User: What is the target, and where is the nanobody modelled to sit?

Model: It is a SAM-dependent methyltransferase from Leptospira, possibly just one domain of it. The site spans strands and neighbouring helices. All structures and binding effects here are computed predictions, not laboratory measurements.

User: Here are the sequences, each numbered sequentially rather than by an antibody scheme.

Target: MKPKSKAPKKKTKTASRARKEKIPNYAILPQSSPALEKESFYARMFARFYDRFMHRIEKTVLFRKRKHLIQPLQGRILEIGSGTGINFPFYSSKAEVIAIEPSASMMEKAKDRIRSLETQFDLKPRPKIRMEILGLGNPELESLIPPNSMDAIIFTLVLCTVPDPVYAIRFAKSRLKRGGKILILEHVKATSKVGQILQNLLNPFWNHFAQGCNLNRDPASILKAEGFQPIEEFRFKKTLPFYQAIYKLK

Starting nanobody: QVQLQESGGGLVQAGGSLTLSCAVSGLTVSRYTTGWFRQAPGKEREFVAAISGGGGITYYTDSVKGRFTISRDNAKNTVFLQMNSLKPEDTAVYYCAASRRWLWGLPETTEDYDYWGQGTQVTVSS

A model of the two together, with the target as the first chain:
């Protein structure tokens, strides 16, 4: 039941048929969801459909948003829910990244992405990335990530999937240095009442098909309640509402 | 003092299986990265497999993926390499290695590892 993904089929690119004016080939590696291990047939088919859907959004909009958030980062960085490592190409050599992800199958794809980065001529010096198979709530995280130790903490498409986003943000708060930043890129609830009603009606279906992602969450309200101030924030819509932001504590 | 002792090598026919063991002392396999390398006659030592400390992420060179499995027993402080579907090309001296350092990226070069065992011969006959 643990299919190792076929070796990365694309040694070259791919990306040439997609829009690719300013997007380097190594930055357009496909991101795929892990297979859900409980219900293997339906889970694998859903993961493939979800991957195709998210791949289109990643190529058109989210690539630039991820690059904007991540490329300037320096120092000690915690990426929570790194998935297949889609953010990894954007880190500079000035960042030391600890990437946590509880899914072993997504971590296999993340290893392939690191290997691709390490073998391409244009990626030297390489990003400093350490991967760990750990999720939020695991007690080993406290010894791995001491209090007040991170310059920045990143959530991309993660706060919509965790069982308790308040806990996630409080954990991040406890691990940040004074003056540290939280960076987010998330699905969020709509700002209009009509959009909120539609999201509430659709959320049970989306949650079922999108690995527990909840369309109707509002991470901005949680961050403000925890004492964070936005330095930068943008709301945008590509099929669904998104929120991109950088927050600073105090 | 860190010591690594390999065992389980030998002669096996192509298609067969062997399990290598690496008993580790002076270093905890659940906290540190441990790996297997091999050296065929006339060739440089090459990476085979590794298992990281903490969450136990496993790594394999392409030529052994699907055939070899690295694992560990934390209570015995021992790392294993299960080798299935062996080929004559797998013939080599196999070395256990360990690192006490925090490693970035993939732990697949000899420079990543600080301690080495003496090696165990694996010979695959056709």
């Amino acid at each position: 039941m643990k299919p190792k993904s076929k070796a990365p089929k694309k040694k070259t690119k791919t990306a040439s048929r997609a829009r690719k004016e300013k997007i380097p080939n190594y930055a357009i590696l496909p991101q795929s969801s892990p297979a859900l291990e409980k219900e293997s047939f339906y889970a694998r088919m859903f993961a493939r459909f979800y991957d195709r859907f998210m791949h289109r959004i990643e190529k058109t909009v989210l690539f630039r948003k991820r690059k904007h958030l991540i490329q300037p980062l320096q120092g000690r960085i915690l990426e929570i829910g790194s998935g297949t490592g889609i953010n990894f190409p954007f880190y500079s050599s000035k960042a030391e990244v600890i990437a946590i992800e509880p899914s072993a199958s997504m971590m296999e794809k993340a290893k392939d992405r690191i290997r691709s980065l390490e073998t391409q001529f244009d990626l030297k010096p390489r990003p400093k990335i350490r991967m760990e198979i750990l999720g939020l709530g695991n007690p080993e995280l406290e010894s791995l990530i001491p209090p007040n130790s991170m310059d920045a903490i990143i959530f991309t498409l993660v706060l919509c999937t965790v069982p308790d986003p308040v806990y996630a943000i409080r954990f991040a708060k406890s691990r940040l240095k004074r003056g540290g930043k939280i960076l987010i890129l998330e699905h969020v609830k709509a700002t209009s009442k009509v959009g909120q009603i539609l999201q509430n009606l659709l959320n049970p279906f989306w949650n079922h098909f999108a690995q527990g992602c909840n369309l109707n969450r509002d991470p901005a309200s949680i961050l403000k309640a925890e004492g964070f101030q936005p330095i930068e924030e943008f709301r945008f819509k590509k099929t669904l509402p998104f929120y991109q932001a950088i927050y600073k504590l105090k | 003092q860190v010591q690594l002792q390999e065992s389980g090598g030998g002669l096996v026919q192509a298609g067969g299986s062997l399990t290598l063991s690496c008993a580790v002392s002076g270093l905890t396999v659940s906290r540190y990265t441990t790996g297997w390398f091999r050296q065929a006659p006339g060739k440089e030592r090459e990476f085979v497999a590794a298992i990281s400390g903490g969450g136990g992420i496993t790594y394999y060179t392409d030529s052994v993926k699907g055939r070899f499995t690295i694992s560990r027993d934390n209570a015995k402080n021992t790392v294993f390499l299960q080798m299935n579907s062996l080929k004559p090309e797998d013939t080599a001296v196999y070395y256990c290695a360990a690192s006490r350092r925090w490693l970035w990226g993939l732990p697949e070069t000899t420079e990543d590892y600080d301690y080495w065992g003496q090696g165990t011969q694996v010979t695959v006959s056709s």

With this nanobody as the baseline, what does Trp102Tyr + Trp104Tyr do?

Model: It underperforms in silico by a wide margin, with no reliable pose. In the baseline's CDR3, Trp102 packs against target Ile98, Arg130 and Leu144, while Trp104 lies along target Glu96, Val97 and Lys128 through Arg130. Tyrosine's smaller ring probably covers these surfaces less well, though either substitution could be responsible.

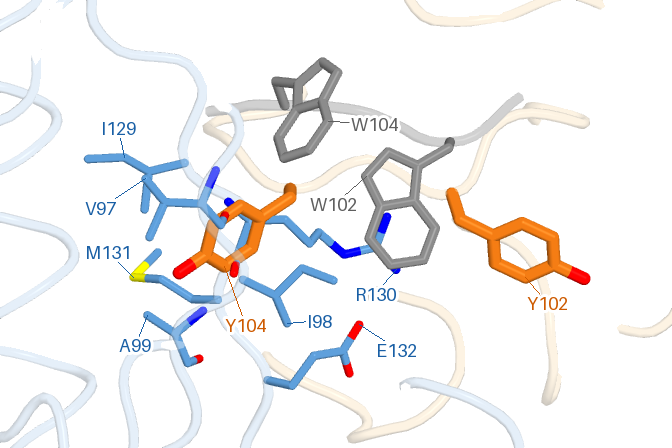
Trp102Tyr + Trp104Tyr overlaid on the baseline pose near target Ile98 and Arg130, with old side chains gray, new ones orange and target residues blue. These views use one predicted model apiece and draw its polar contacts as dashes; the description keeps to bonds found in a majority of the models.

User: And Ile57His + Trp102Glu?

Model: This pair underperforms badly in silico and finds no dependable placement. Ile57 in CDR2 rests on target Met107, Lys111 and Met131 through Ile133. Both substitutions put polar groups against partly hydrophobic surfaces, a plausible cost.

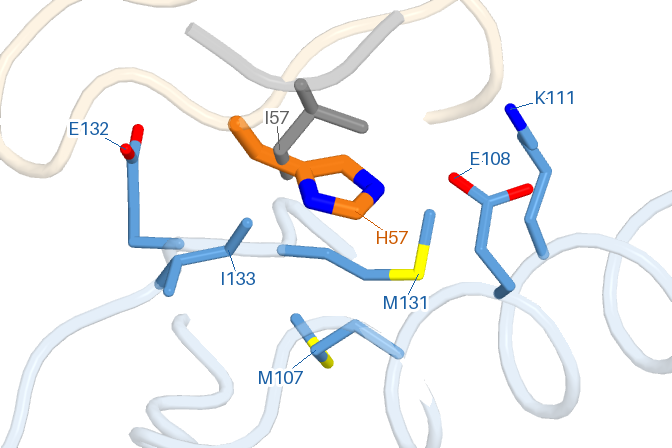
Ile57His near target Met107, Met131 and Ile133.

User: What about Gly55Ser + Thr58Ser?

Model: It outperforms the baseline in silico and replaces it. Gly55 in CDR2 only grazes the target. Ser55 hydrogen-bonds to target Glu132 and the Ile133 backbone, and packs against both and Leu134. Ser58 keeps threonine's backbone hydrogen bond to target Lys111. The pose shifts, and binder Gly53 gains a backbone hydrogen bond to target Arg130. Ser55's small hydroxyl side chain seems the likelier contributor, but it is not tested alone.

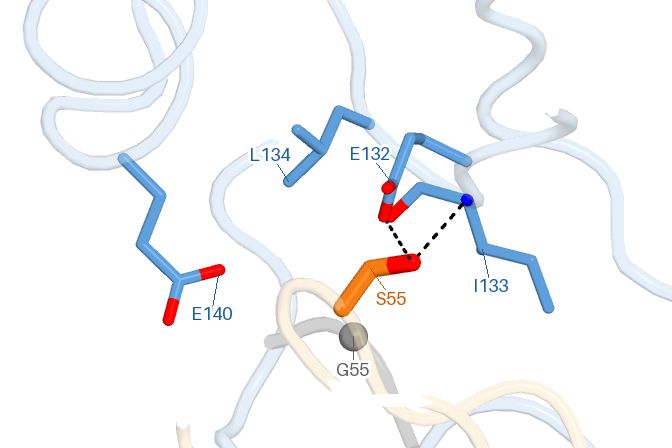
Gly55Ser beside target Glu132, Ile133 and Leu134.

User: How does Gly54His + Ser55Arg + Leu106His fare?

Model: In silico it heavily underperforms the new baseline, without a trustworthy pose. Gly54 skims target Glu132 and Glu140, so histidine may crowd that spot. Arginine removes Ser55's hydroxyl, and His106 replaces a CDR3 leucine that packs on target Ile114, Arg115 and Glu118.

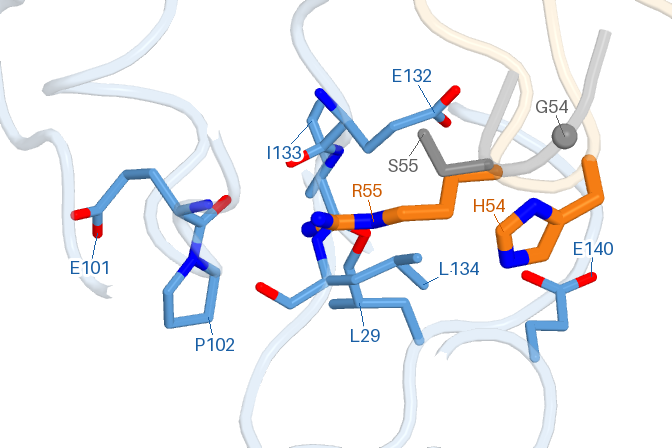
Gly54His + Ser55Arg overlaid on the baseline pose near target Glu132 and Glu140.

User: And Ser55Arg + Leu106Glu?

Model: It too underperforms sharply in silico, and its placement is uncertain. The charges look complementary, with target Glu132 near binder position 55 and target Arg115 near 106. However, serine's close fit and leucine's hydrophobic packing may matter more, and target Glu118 could repel the glutamate.

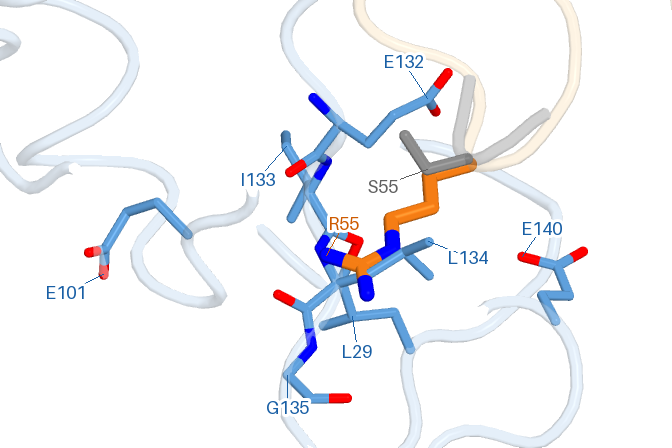
Ser55Arg overlaid on the baseline pose near target Glu132 and Ile133.

User: What comes of Ile57Met + Ser58Asp + Glu108Ile?

Model: The trio outperforms in silico and becomes the baseline, with a shifted pose. Flexible Met57 keeps isoleucine's current contacts and also reaches target Lys111. Asp58 retains the backbone hydrogen bond to that lysine and adds a salt bridge, despite sitting near the like-charged target Glu108. In CDR3, the binder's own Glu108 gives up its salt bridge to target Arg115, and isoleucine makes no lasting contact. The gains around target Lys111 may outweigh that loss, though no substitution is isolated.

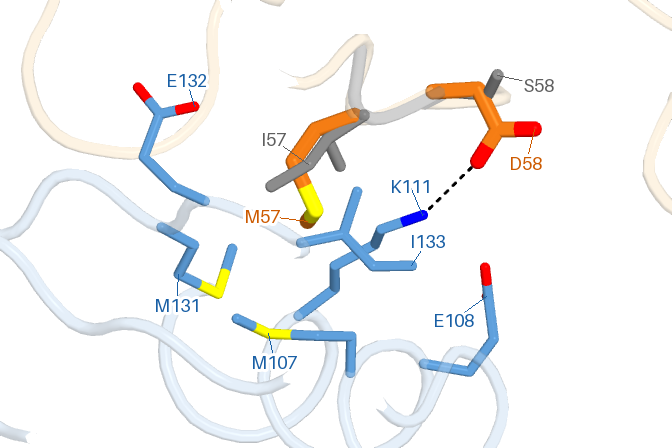
Ile57Met + Ser58Asp near target Met107, Glu108 and Lys111, with the earlier binder overlaid on the variant's pose.

User: What about Gly54Leu + Gly56Arg + Leu103Tyr?

Model: The result underperforms greatly in silico, in a shifted pose. Leu54 gains a backbone hydrogen bond to target Glu132 and packs on target Leu144, while Arg56, like the glycine, has no steady partner. Binder Leu106 reaches target Lys111, and binder Asp112 pairs with target Arg126. However, binder positions 53 and 103 both lose their backbone hydrogen bonds to target Arg130, which the tyrosine only brushes. Those bonds may be worth more than the new contacts.

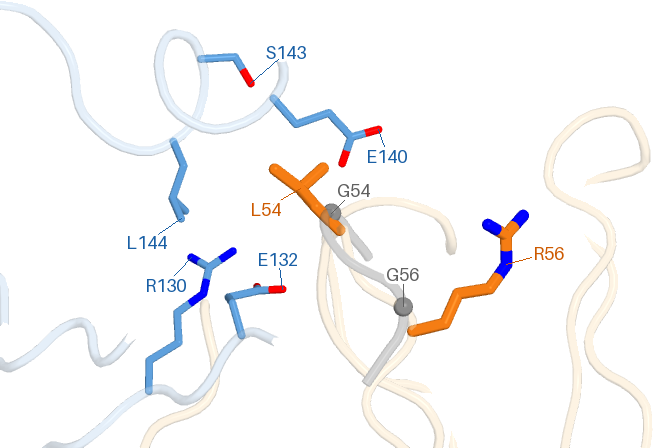
Gly54Leu + Gly56Arg near target Arg130, Glu132 and Leu144.

User: And Ser55Tyr + Gly105Lys + Glu111Leu?

Model: It underperforms severely in silico, with no credible pose. Gly105 in CDR3 pairs backbone to backbone with target Ile129, an approach that a long side chain could obstruct. Tyrosine may be too bulky for Ser55's spot. Binder Glu111 has no steady contact to lose.

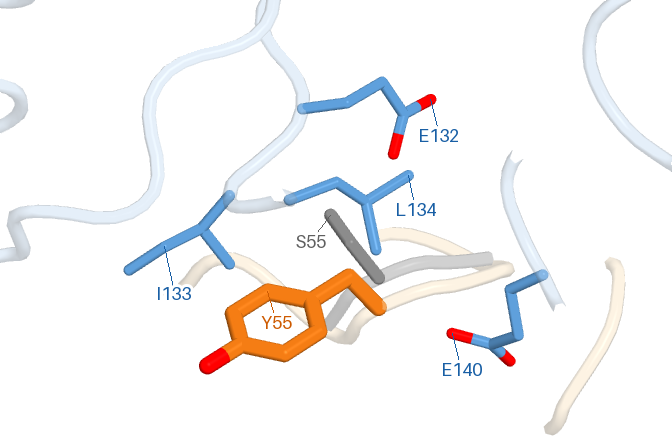
Ser55Tyr overlaid on the baseline pose near target Glu132 and Leu134.

User: How about Ser55Arg + Tyr59Trp + Leu103Phe?

Model: This combination strongly underperforms in silico and cannot be placed confidently. All three side chains grow: at the serine's hydrogen-bonding site, at CDR2's Tyr59 against target Lys111, and at Leu103 beside target Arg130. Crowding is one possible cause.

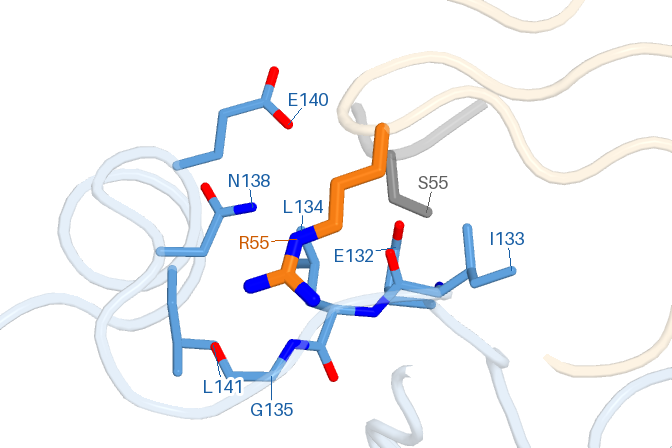
Ser55Arg overlaid on the baseline pose near target Glu132 and Glu140.

User: What does Met57Ser + Trp104Leu do?

Model: In silico, it underperforms by far and lacks a convincing pose. Both side chains shrink, probably losing methionine's reach between target Met107 and Ile133, and tryptophan's broad cover of the target strands.

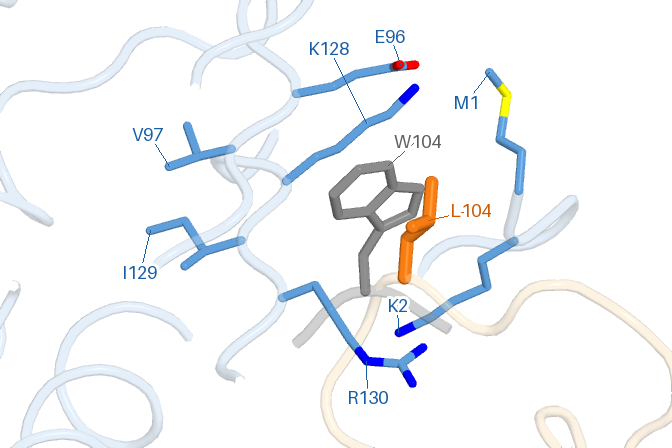
Trp104Leu overlaid on the baseline pose near target Val97, Lys128 and Arg130.

User: And Tyr59Lys + Leu103Phe + Glu111Val?

Model: The variant underperforms steeply in silico, its pose unresolved. Lysine replaces a ring packed against target Lys111 with a like charge, which could repel. The contacts say little about the other two, since Leu103 bonds through its backbone and binder Glu111 has no regular partner.

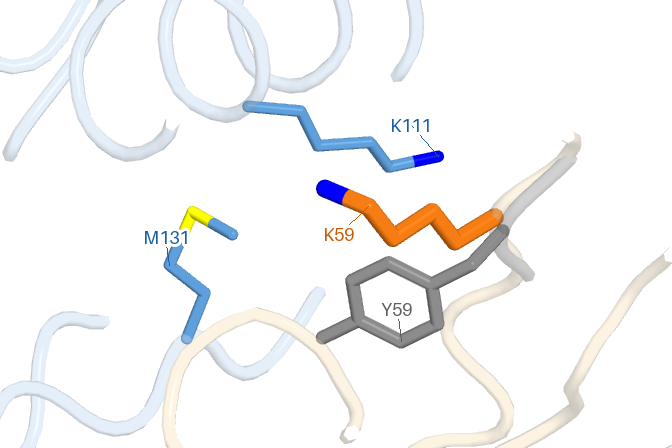
Tyr59Lys overlaid on the baseline pose near target Lys111.

User: What about Tyr59Pro + Thr109Ile?

Model: It underperforms by a large amount in silico, with no reliable placement. Proline removes the ring lying on target Lys111 and may distort the binder's backbone. Thr109 in CDR3 makes no consistent target contact.

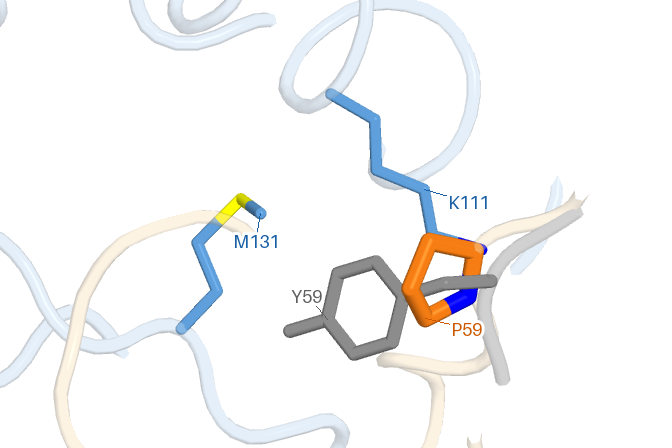
Tyr59Pro overlaid on the baseline pose near target Lys111 and Met131.

User: And Gly56Val + Thr109Pro?

Model: This pair underperforms drastically in silico and yields no dependable pose. Neither original residue steadily touches the target, so contacts do not explain it. Both substitutions restrict the backbone and might reshape the loops.

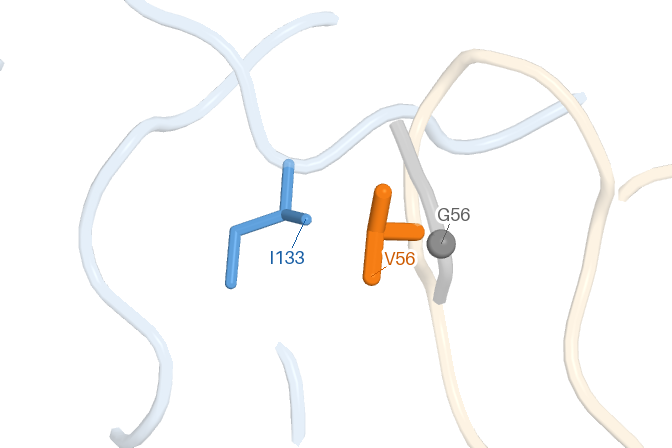
Gly56Val overlaid on the baseline pose near target Ile133.

User: How does Leu103Ala + Leu106Phe compare?

Model: Against the baseline it underperforms heavily in silico, and the pose is doubtful. Leu106 packs on the target helix and hydrogen-bonds through its backbone to target Glu118, where a rigid ring may fit poorly. Alanine could in principle keep Leu103's backbone bond, but might support the loop less well.

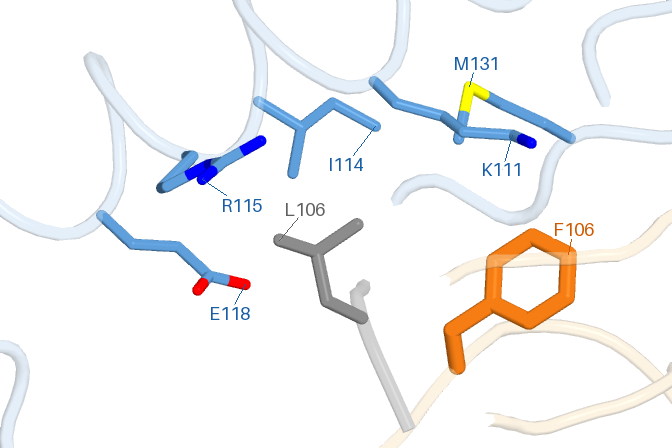
Leu106Phe overlaid on the baseline pose near target Ile114, Arg115 and Glu118.

User: What about Gly53Trp + Met57Lys + Leu103Glu?

Model: It underperforms badly in silico, without a credible placement. Gly53 and Leu103 both bond to target Arg130 through their backbones, which added bulk or charge could disturb. Lys57 would bring a positive charge to a partly hydrophobic patch beside target Lys111.

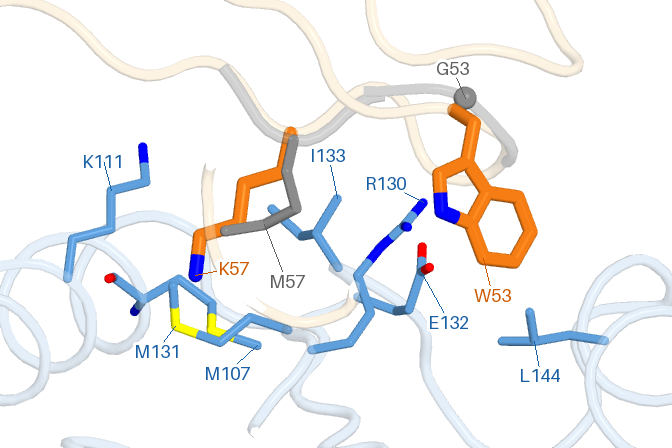
Gly53Trp + Met57Lys overlaid on the baseline pose near target Lys111, Arg130 and Met131.

User: And Ser52Asp + Leu103Tyr + Thr109Asp?

Model: In silico this set greatly underperforms, with no firm pose. Ser52 in CDR2 lightly touches target Arg130, but offering an acid there brings no evident benefit in this combination. Tyr103 may disturb the backbone bond to that arginine, while Thr109 has no stable contact to lose.

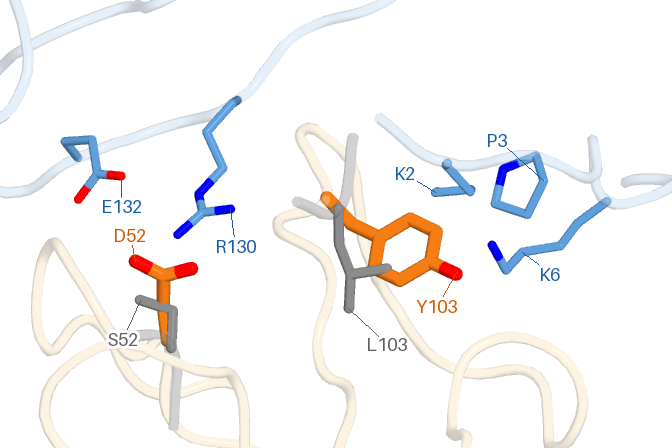
Ser52Asp + Leu103Tyr overlaid on the baseline pose near target Arg130 and Glu132.

User: What does Ser52Gly + Ser55Leu do?

Model: It underperforms sharply in silico, and no confident placement emerges. Leucine lacks the hydroxyl that Ser55 offers around target Glu132 and Ile133. Glycine removes only a glancing contact with target Arg130, but may loosen CDR2.

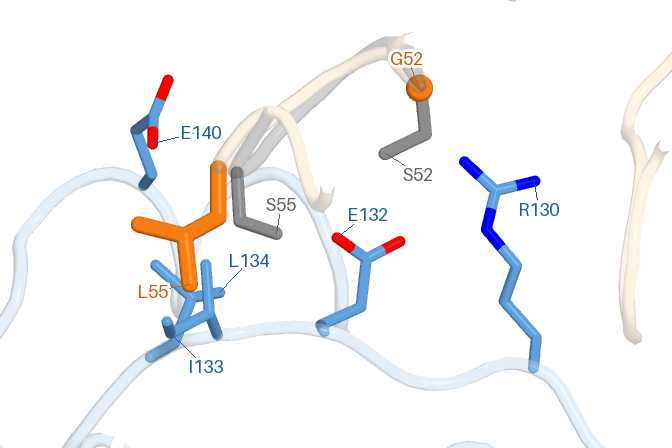
Ser52Gly + Ser55Leu overlaid on the baseline pose near target Arg130, Glu132 and Ile133.

User: Which design is best overall?

Model: The one carrying Gly55Ser + Ile57Met + Thr58Asp + Glu108Ile. It far outperforms the start in silico, with a moderately confident predicted interface.

Its sequence: QVQLQESGGGLVQAGGSLTLSCAVSGLTVSRYTTGWFRQAPGKEREFVAAISGGSGMDYYTDSVKGRFTISRDNAKNTVFLQMNSLKPEDTAVYYCAASRRWLWGLPITTEDYDYWGQGTQVTVSS

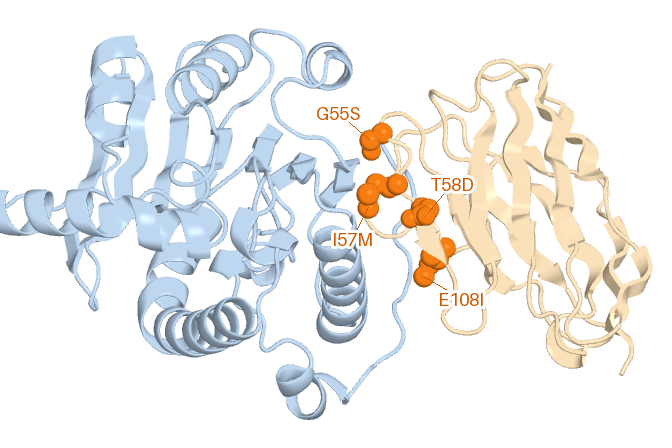
The whole complex, with the target pale blue, the binder pale orange and side chains that differ from the start as orange spheres.

User: So what does this target want from a binder?

Model: In CDR2, the predictions favor a small hydrogen-bonding residue at 55 for target Glu132 and Ile133, and a hydrophobic chain at 57 against target Met107 and Met131. Around target Lys111, they favor an acid at 58 and tyrosine at 59.

In CDR3, they favor tryptophans at 102 and 104 over the target strands, and leucine at 106 against the helix bearing target Ile114. The best model also has backbone bonds from binder Gly53 and Leu103 to target Arg130, and from binder Gly105 to target Ile129. The salt bridge from binder position 108 appears dispensable.

Every trial combines substitutions, so individual preferences remain inferences. With that caveat, the predictions favor avoiding bulk at binder positions 53 to 56 and 105, polar residues at 57 and 106, smaller replacements for either tryptophan, and changes to Leu103 or Tyr59.